Antibody Fv variants against ThiS

The antibody covered a surface of ThiS, a thiamine biosynthesis protein from Bacillales, made up of beta strands, their neighbouring loops and the glycine-rich C-terminal tail.

The target sequence: MQVLINGVTMTIPIDTNTVVQLLEHLKLNKELAIVEVNQVILQPEERDNTPIKEQDKIEIVQFVGGG

The starting Fv: VH: QVQLQESGPGLVKPSETLSLTCTVSGFSNKHYTIHWVRQAPGKGLEWLGVISYSGTAFYNTPFTSRLTISVDTSKNQFSLKLSSVTAADTAVYYCARADYFDDIHWGQGTLVTVSS VL: EIVLTQSPDFQSVTPKEKVTITCRASQSVDFYFHWYQQKPDQSPKLLIKHADDLMSGIPSRFSGSGSGTDFTLTINSLEAEDAATYYCQQDRTLPPTFGQGTKLEIK

Modelled complex:
Amino acid sequence: MQVLINGVTMTIPIDTNTVVQLLEHLKLNKELAIVEVNQVILQPEERDNTPIKEQDKIEIVQFVGGG
Amino acid sequence: QVQLQESGPGLVKPSETLSLTCTVSGFSNKHYTIHWVRQAPGKGLEWLGVISYSGTAFYNTPFTSRLTISVDTSKNQFSLKLSSVTAADTAVYYCARADYFDDIHWGQGTLVTVSS
Amino acid sequence: EIVLTQSPDFQSVTPKEKVTITCRASQSVDFYFHWYQQKPDQSPKLLIKHADDLMSGIPSRFSGSGSGTDFTLTINSLEAEDAATYYCQQDRTLPPTFGQGTKLEIK
Repeated sequence: MQVLINGVTMTIPIDTNTVVQLLEHLKLNKELAIVEVNQVILQPEERDNTPIKEQDKIEIVQFVGGG
Repeated sequence: QVQLQESGPGLVKPSETLSLTCTVSGFSNKHYTIHWVRQAPGKGLEWLGVISYSGTAFYNTPFTSRLTISVDTSKNQFSLKLSSVTAADTAVYYCARADYFDDIHWGQGTLVTVSS
Repeated sequence: EIVLTQSPDFQSVTPKEKVTITCRASQSVDFYFHWYQQKPDQSPKLLIKHADDLMSGIPSRFSGSGSGTDFTLTINSLEAEDAATYYCQQDRTLPPTFGQGTKLEIK
């Protein structure tokens, strides 16, 4: 399944169904400062239940990153 | 070797627009964000805003009416425009590259003085 | 927004002594909390990310601890080169915010 993350196409596992699962796949914390899906800003408590679909546009914002 | 370089005029007159450019080199990955942070002389650090490579921007609340952050992907250049400046906008302005797989990189900063 | 309050604002310190700088957040930042060192005319340098992760190339005399609202930066045996201003910073939520700074000078 392909999604756009910060404007870059990425292939993710087909069983990545929610924003939280996406963040886990990327090895990111689910409590990041901003996650936006298709121009809708998600609160941290919304990320568990927000579905991910083919070609979704996702913006991930954090100041200090690194894995 | 990632490098960030701020550039722009060192002096801006009150009521005019401050314009800065951050040029990013040594990196081909496009999933990073550029943050702008400023530091008034002898003062602490103040976050201004952020933009993704796709052009999505978020601003600190006090600046939403005056601040525009943009990107020119053909030049790997990120721009900051702050309108209606006053002496309170005198500061060193930094850009910083944030990436979820890599550590933060700071530019060296550029001093902008707002003076008649 | 989340306010970070550092203590002390200023400290004059003898080399080889232990230095402790504290930072308190107005609400929990969990572990999205970081320490920077800034020397005159330089950009901030990230020392410790996520409360206690020492950055590569930073001497082991630096350490961080804490979570939630109360955080500590420790320099176990101060060196002359450690004279700088230290800032705490959170990015649990936007806007990212910084403490007011702690200036260390060598006595």

Numbering runs sequentially along each chain, not by an antibody scheme. At the start, target Phe63 sat between the two variable domains, while heavy-chain Ser52, Ser54 and Thr56 hydrogen-bonded to target Glu59. Every structure, gain, loss and tie here was computed, not measured.

Round 1 changed light-chain Tyr32 to Gln and Thr93 to Val. The CDR-L1 tyrosine had packed against and hydrogen-bonded to target Asn29, and the threonine had grazed target Ala33. The pair was predicted to be affinity-neutral. The glutamine only brushed target Leu32 and the valine made no lasting contact, suggesting that the tyrosine's hydrogen bond was dispensable.

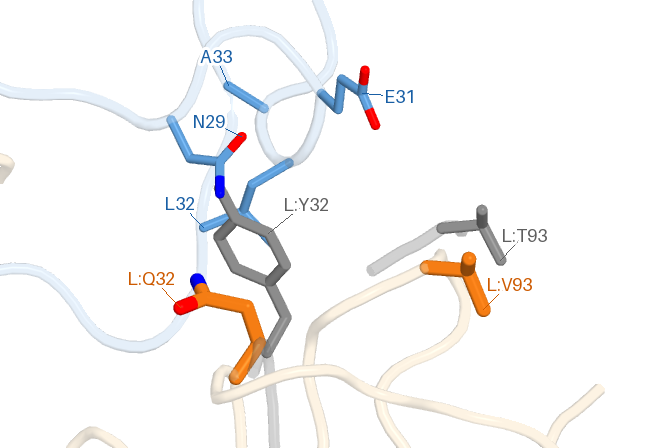
Light-chain Tyr32 to Gln and Thr93 to Val near target Asn29, Leu32 and Ala33, with old side chains gray, new ones orange and target residues blue. Throughout, dashed lines are the polar contacts of just the one model drawn; a bond that most other predictions lack is treated as absent in the text.

Round 2 changed the same light-chain Tyr32 to Trp, along with heavy-chain Phe101 to Leu, a CDR-H3 position skimming target Gly66 and Gly67. The computed outcome for binding was essentially no change. The tryptophan lay against target Asn29, Leu32 and Gln62, but that broader packing apparently added little. The leucine stayed peripheral.

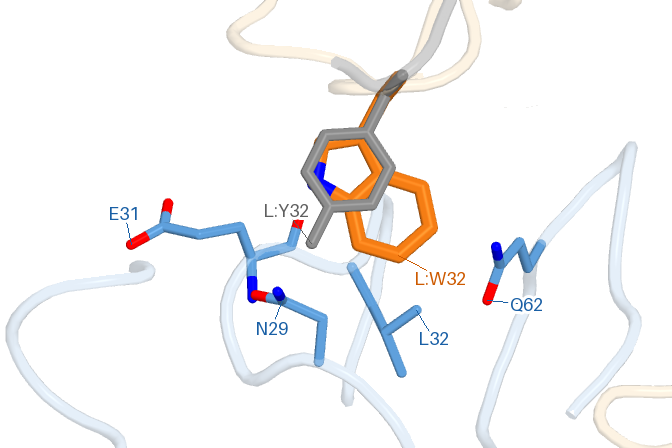
Light-chain Tyr32 to Trp beside target Asn29, Leu32 and Gln62.

Round 3 changed heavy-chain Thr33 to Tyr, His35 to Tyr and Tyr53 to Gln. The CDR-H1 histidine had bonded to the target's Gln62 backbone and packed against its Phe63; the other two had made glancing contacts. The prediction was sharply reduced binding. No reliable pose emerged, so crowding by two new rings is only a guess.

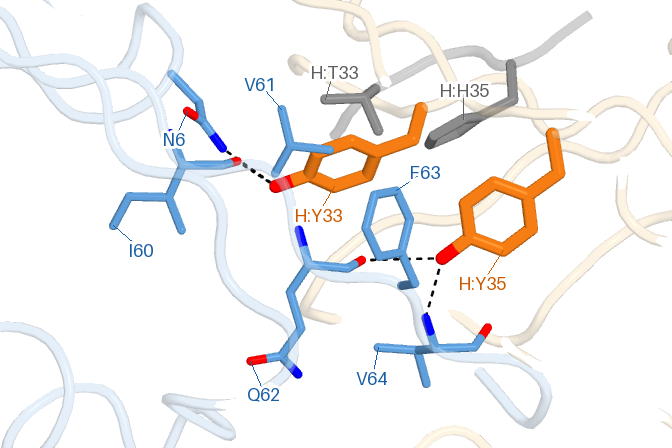
Heavy-chain His35 to Tyr and Thr33 to Tyr, with target Ile60, Gln62 and Phe63.

Round 4 changed heavy-chain Phe58 to Val and Asp103 to Asn, and light-chain Tyr32 to Pro. On the target, the CDR-H2 phenylalanine had covered Ile34, Ile41 and Val61, the aspartate had grazed the tail, and the tyrosine had held Asn29. The modelled binder underperformed the running best. Valine scarcely reached target Ile41, asparagine stayed marginal and proline had no stable contact. Uncovering the hydrophobic patch probably hurt, though the proline may have contributed.

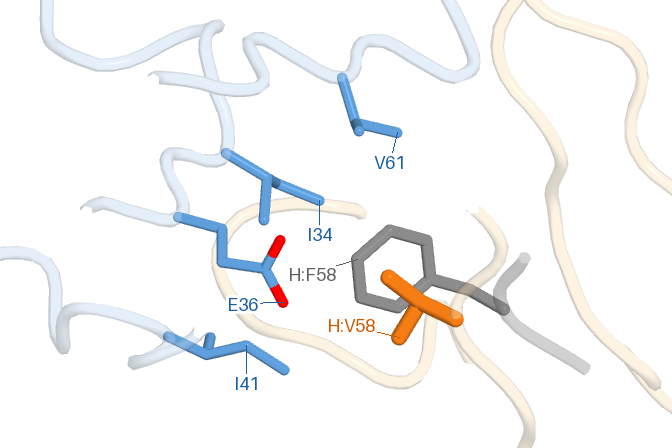
Heavy-chain Phe58 to Val over target Ile34, Ile41 and Val61.

Round 5 repeated heavy-chain Phe58 to Val, with light-chain Asp91 to Tyr and Arg92 to Ile in CDR-L3. The aspartate had bonded to the backbone of target Phe63 and Val64, and the arginine had formed a salt bridge with target Glu31. Predicted binding was far down on the running best. There was no trustworthy pose, but losing polar anchors and hydrophobic cover together was a plausible cause.

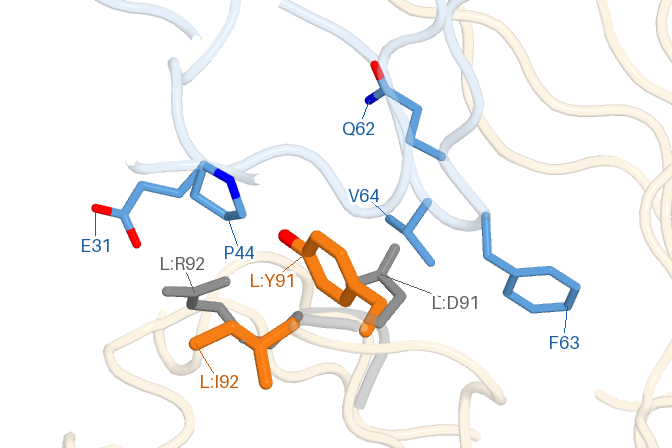
Light-chain Asp91 to Tyr and Arg92 to Ile, laid onto the earlier pose near target Glu31, Phe63 and Val64.

Round 6 changed heavy-chain Tyr100 to Phe and light-chain Leu94 to Trp. The tyrosine had rested on target Ile5, Met10 and Leu28, and the leucine on target Ala33, Ile34 and Val61. The pair was predicted to enhance affinity and became the running best. The phenylalanine met target Ile5, Asn6, Leu26, Leu28 and Ile60, while the tryptophan bonded to the backbone of target Leu32. A ring without a hydroxyl may suit that largely apolar patch, but neither change was tested alone.

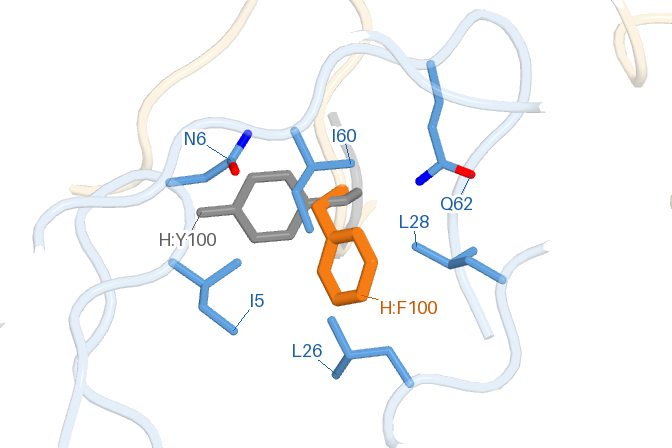
Heavy-chain Tyr100 to Phe among target Ile5, Leu26, Leu28 and Ile60, with the old binder laid onto the new pose.

Round 7 changed heavy-chain Ala98 to Tyr, Asp103 to Gln and Ile104 to Thr. The alanine and isoleucine had flanked target Phe63, and the aspartate had brushed target Gly65. Computed binding declined. The tyrosine spread across target Gln62 through Gly65, and the threonine bonded to the tail's backbone. These contacts seemingly could not replace a snug apolar lining.

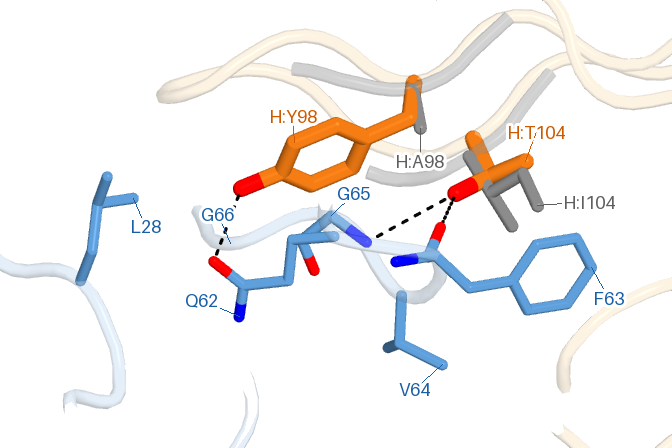
Heavy-chain Ala98 to Tyr and Ile104 to Thr around target Gln62 through Gly66, with the old binder laid onto the new pose.

Round 8 changed heavy-chain Lys30 to Asn and light-chain Arg92 to Lys. The old lysine had leaned on target Val8, and the arginine had engaged target Asn29, Glu31 and Leu32. The prediction was little effect on binding. Both replacements made only faint contacts, so the salt bridge to target Glu31 probably contributed little.

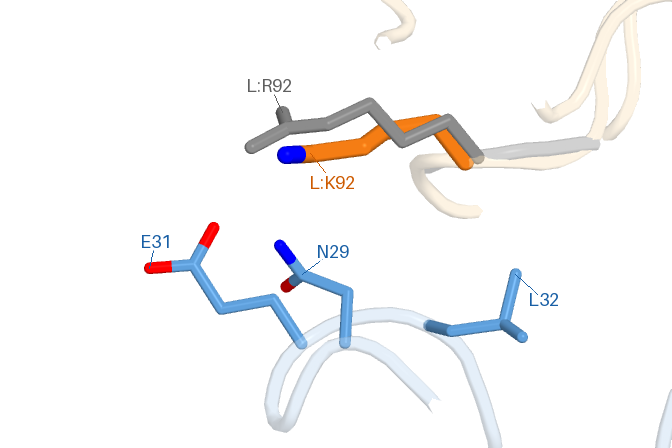
Light-chain Arg92 to Lys beside target Asn29, Glu31 and Leu32.

Round 9 changed heavy-chain His35 to Leu and light-chain Pro96 to Met. Both had touched target Phe63, with the histidine also bonding to the target's Gln62 backbone. The modelled binder fell far short of the running best. The pose shifted; the leucine kept the packing without the hydrogen bond, and the methionine met target Val64 instead. The pocket likely depended on that bond, on its original shape, or both.

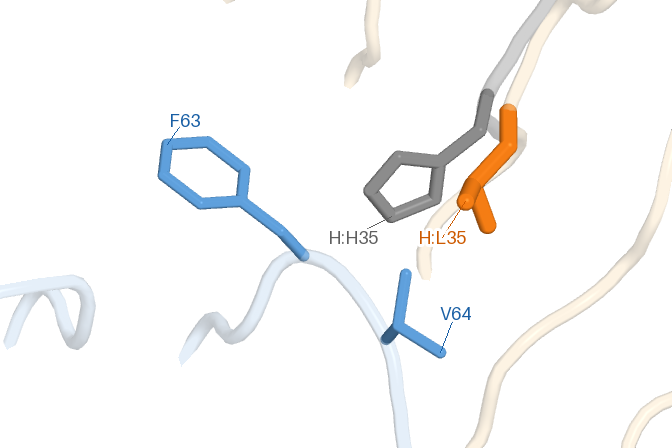
Heavy-chain His35 to Leu near target Phe63 and Val64, with the old binder laid onto the new pose.

Round 10 changed heavy-chain Phe101 to Asp and Asp103 to Arg, and light-chain His34 to Phe. The old phenylalanine had by now settled on target Ile5, Val8 and Met10, with the aspartate near target Gly65 and the histidine against target Val64. Predicted binding was flat. In a shifted pose, light-chain Phe34 kept the histidine's contact and the two charged residues hardly engaged, suggesting that heavy-chain position 101 did not need a ring.

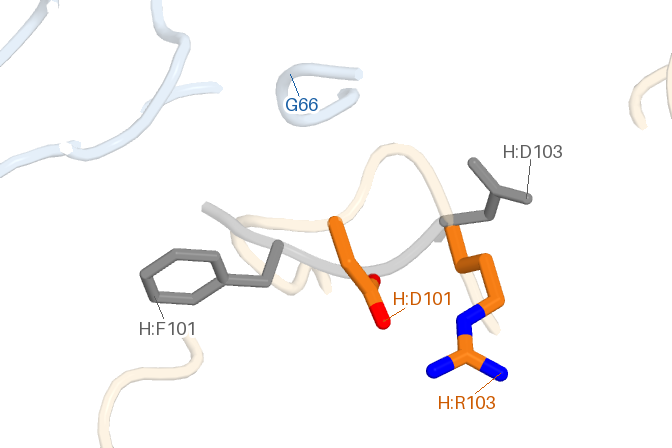
Heavy-chain Phe101 to Asp and Asp103 to Arg near target Gly66, with the old binder laid onto the new pose.

Round 11 changed heavy-chain Phe100 to Val and light-chain Asp30 to Leu. The ring had covered the patch around target Leu28, and the aspartate had bonded to target Asn29. The pair was predicted to reduce affinity. Valine packed only against target Ile60 and Gln62, and leucine found no steady partner. Valine was probably too short, although the lost hydrogen bond may also have mattered.

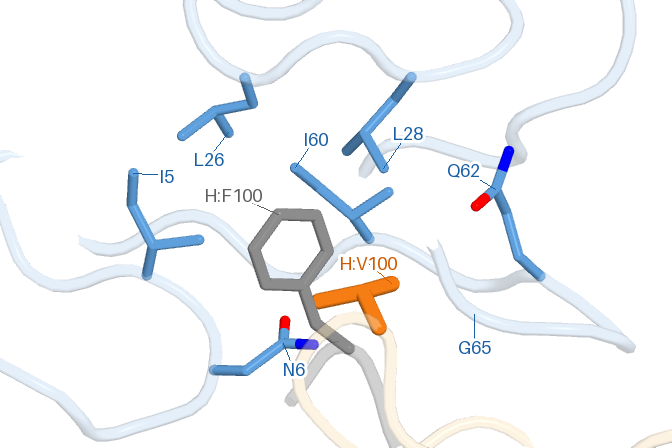
Heavy-chain Phe100 to Val among target Ile5, Leu26, Leu28 and Ile60.

Round 12 changed heavy-chain Ile104 to Trp and light-chain Thr93 to Asn. The isoleucine had pressed on target Phe63, and the threonine had grazed target Glu31. The computed outcome was a decline in binding. The tryptophan engaged target Phe63 and Val64, but heavy-chain Val37 lost touch with that phenylalanine, as though the added bulk had disturbed its seating.

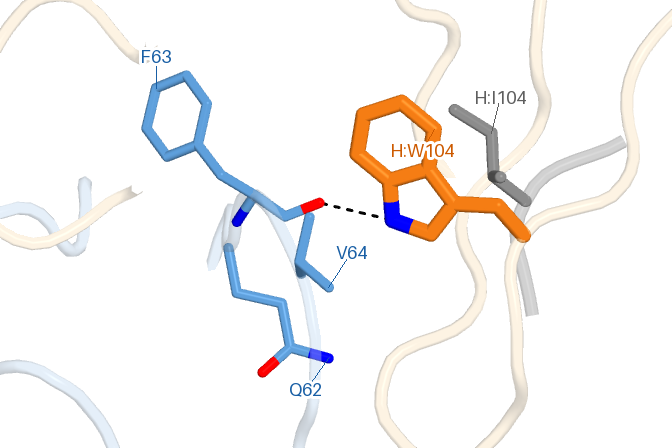
Heavy-chain Ile104 to Trp beside target Gln62, Phe63 and Val64.

Round 13 changed heavy-chain Asp102 to Thr and light-chain Asp91 to Ile. The former had skimmed the tail; the latter had touched target Phe63 and bonded to the backbone of target Val64. The prediction was greatly reduced binding. The threonine stayed marginal, and the isoleucine packed against both of those target residues without the bond. Leaving a backbone group buried and unpaired was the likeliest cost.

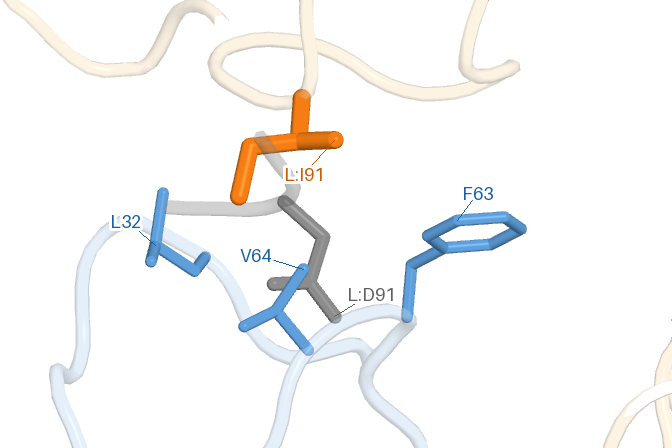
Light-chain Asp91 to Ile beside target Leu32, Phe63 and Val64.

Round 14 changed heavy-chain Phe101 to Leu and Asp103 to Pro, and returned light-chain Trp94 to Leu. On the target, the phenylalanine had covered Ile5, Val8 and Met10, the aspartate had brushed Gly65, and the tryptophan had contacted Leu32, Ile34, Val61 and Gln62. This variant was predicted to outbind the running best, and replaced it. The proline packed against target Gly66, light-chain Leu94 met target Ala33 and Ile34, and heavy-chain Leu101 made only passing contacts. Proline may have stiffened CDR-H3 along the tail, but its share could not be separated.

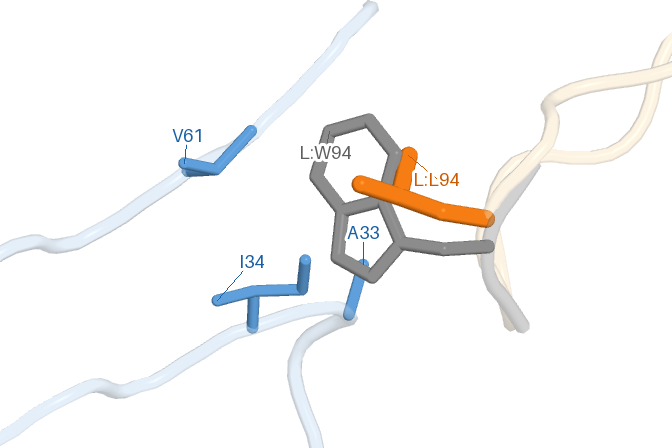
Light-chain Trp94 to Leu near target Ala33, Ile34 and Val61, with the old binder laid onto the new pose.

Round 15 changed heavy-chain Asp99 to Tyr and Ile104 to Tyr, and light-chain Asp91 to Trp. The first had shared a backbone hydrogen bond with target Gly66, and the others had held target Phe63 and Val64. Predicted binding was down on the running best. The pose differed, with heavy-chain Tyr104 and light-chain Trp91 reaching target Gly65 and neither packing against target Phe63. The rings were probably too large for the original arrangement.

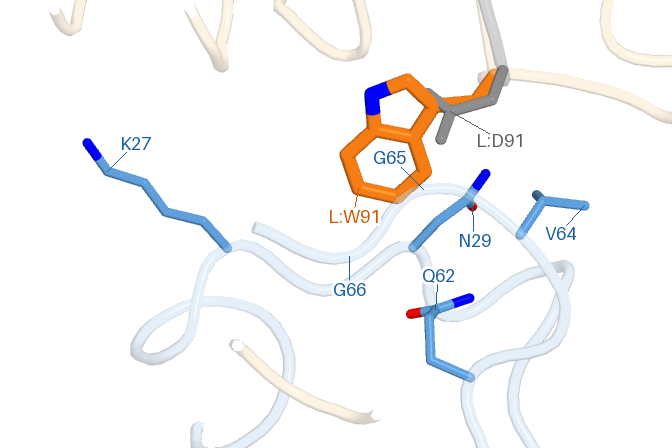
Light-chain Asp91 to Trp near target Asn29, Val64 and Gly65, with the old binder laid onto the new pose.

Round 16 changed heavy-chain Tyr53 to Asn and Leu101 to Thr. The CDR-H2 tyrosine had shared a backbone hydrogen bond with target Asn6, and the leucine had skimmed target Leu26, Lys27 and the tail. The pair was predicted to enhance affinity and was kept. The asparagine preserved the bond and the threonine just reached target Gly66, so the contacts did not explain the gain.

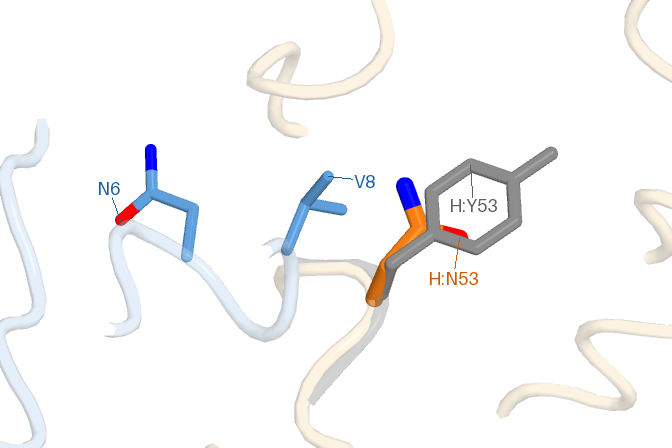
Heavy-chain Tyr53 to Asn beside target Asn6 and Val8.

That variant was the best overall, predicted to bind far better than the start. It carried heavy-chain Tyr53 to Asn, Tyr100 to Phe, Phe101 to Thr and Asp103 to Pro, with the original light chain.

Its sequence: VH: QVQLQESGPGLVKPSETLSLTCTVSGFSNKHYTIHWVRQAPGKGLEWLGVISNSGTAFYNTPFTSRLTISVDTSKNQFSLKLSSVTAADTAVYYCARADFTDPIHWGQGTLVTVSS VL: EIVLTQSPDFQSVTPKEKVTITCRASQSVDFYFHWYQQKPDQSPKLLIKHADDLMSGIPSRFSGSGSGTDFTLTINSLEAEDAATYYCQQDRTLPPTFGQGTKLEIK

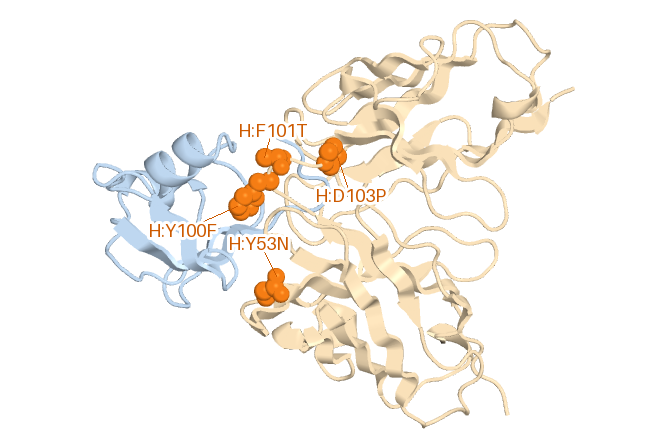
The whole final complex, with ThiS pale blue, the Fv pale orange and side chains that differ from the start as orange spheres.

The predictions favored, above all, a close-fitting pocket for target Phe63, lined by heavy-chain Val37, Trp47, Ala98, Ile104 and Trp106 and light-chain Gln89, Pro96 and Phe98. Polar heavy-chain His35 and light-chain Asp91 bonded to the adjacent target backbone, and every variant replacing either fared worse, though always alongside other changes. Further out, the favored design had aromatic rings at heavy-chain positions 58 and 100 for the two hydrophobic patches, small CDR-H2 hydroxyls for target Glu59 (never varied), and heavy-chain Pro103 against the tail. Heavy-chain position 101 tolerated varied chemistry, light-chain position 32 accepted Gln or Trp, and light-chain position 92 accepted Lys. The predictions argued against shrinking the two rings, removing the backbone's polar partners, or pushing bulky side chains into the pocket, even where they added contacts.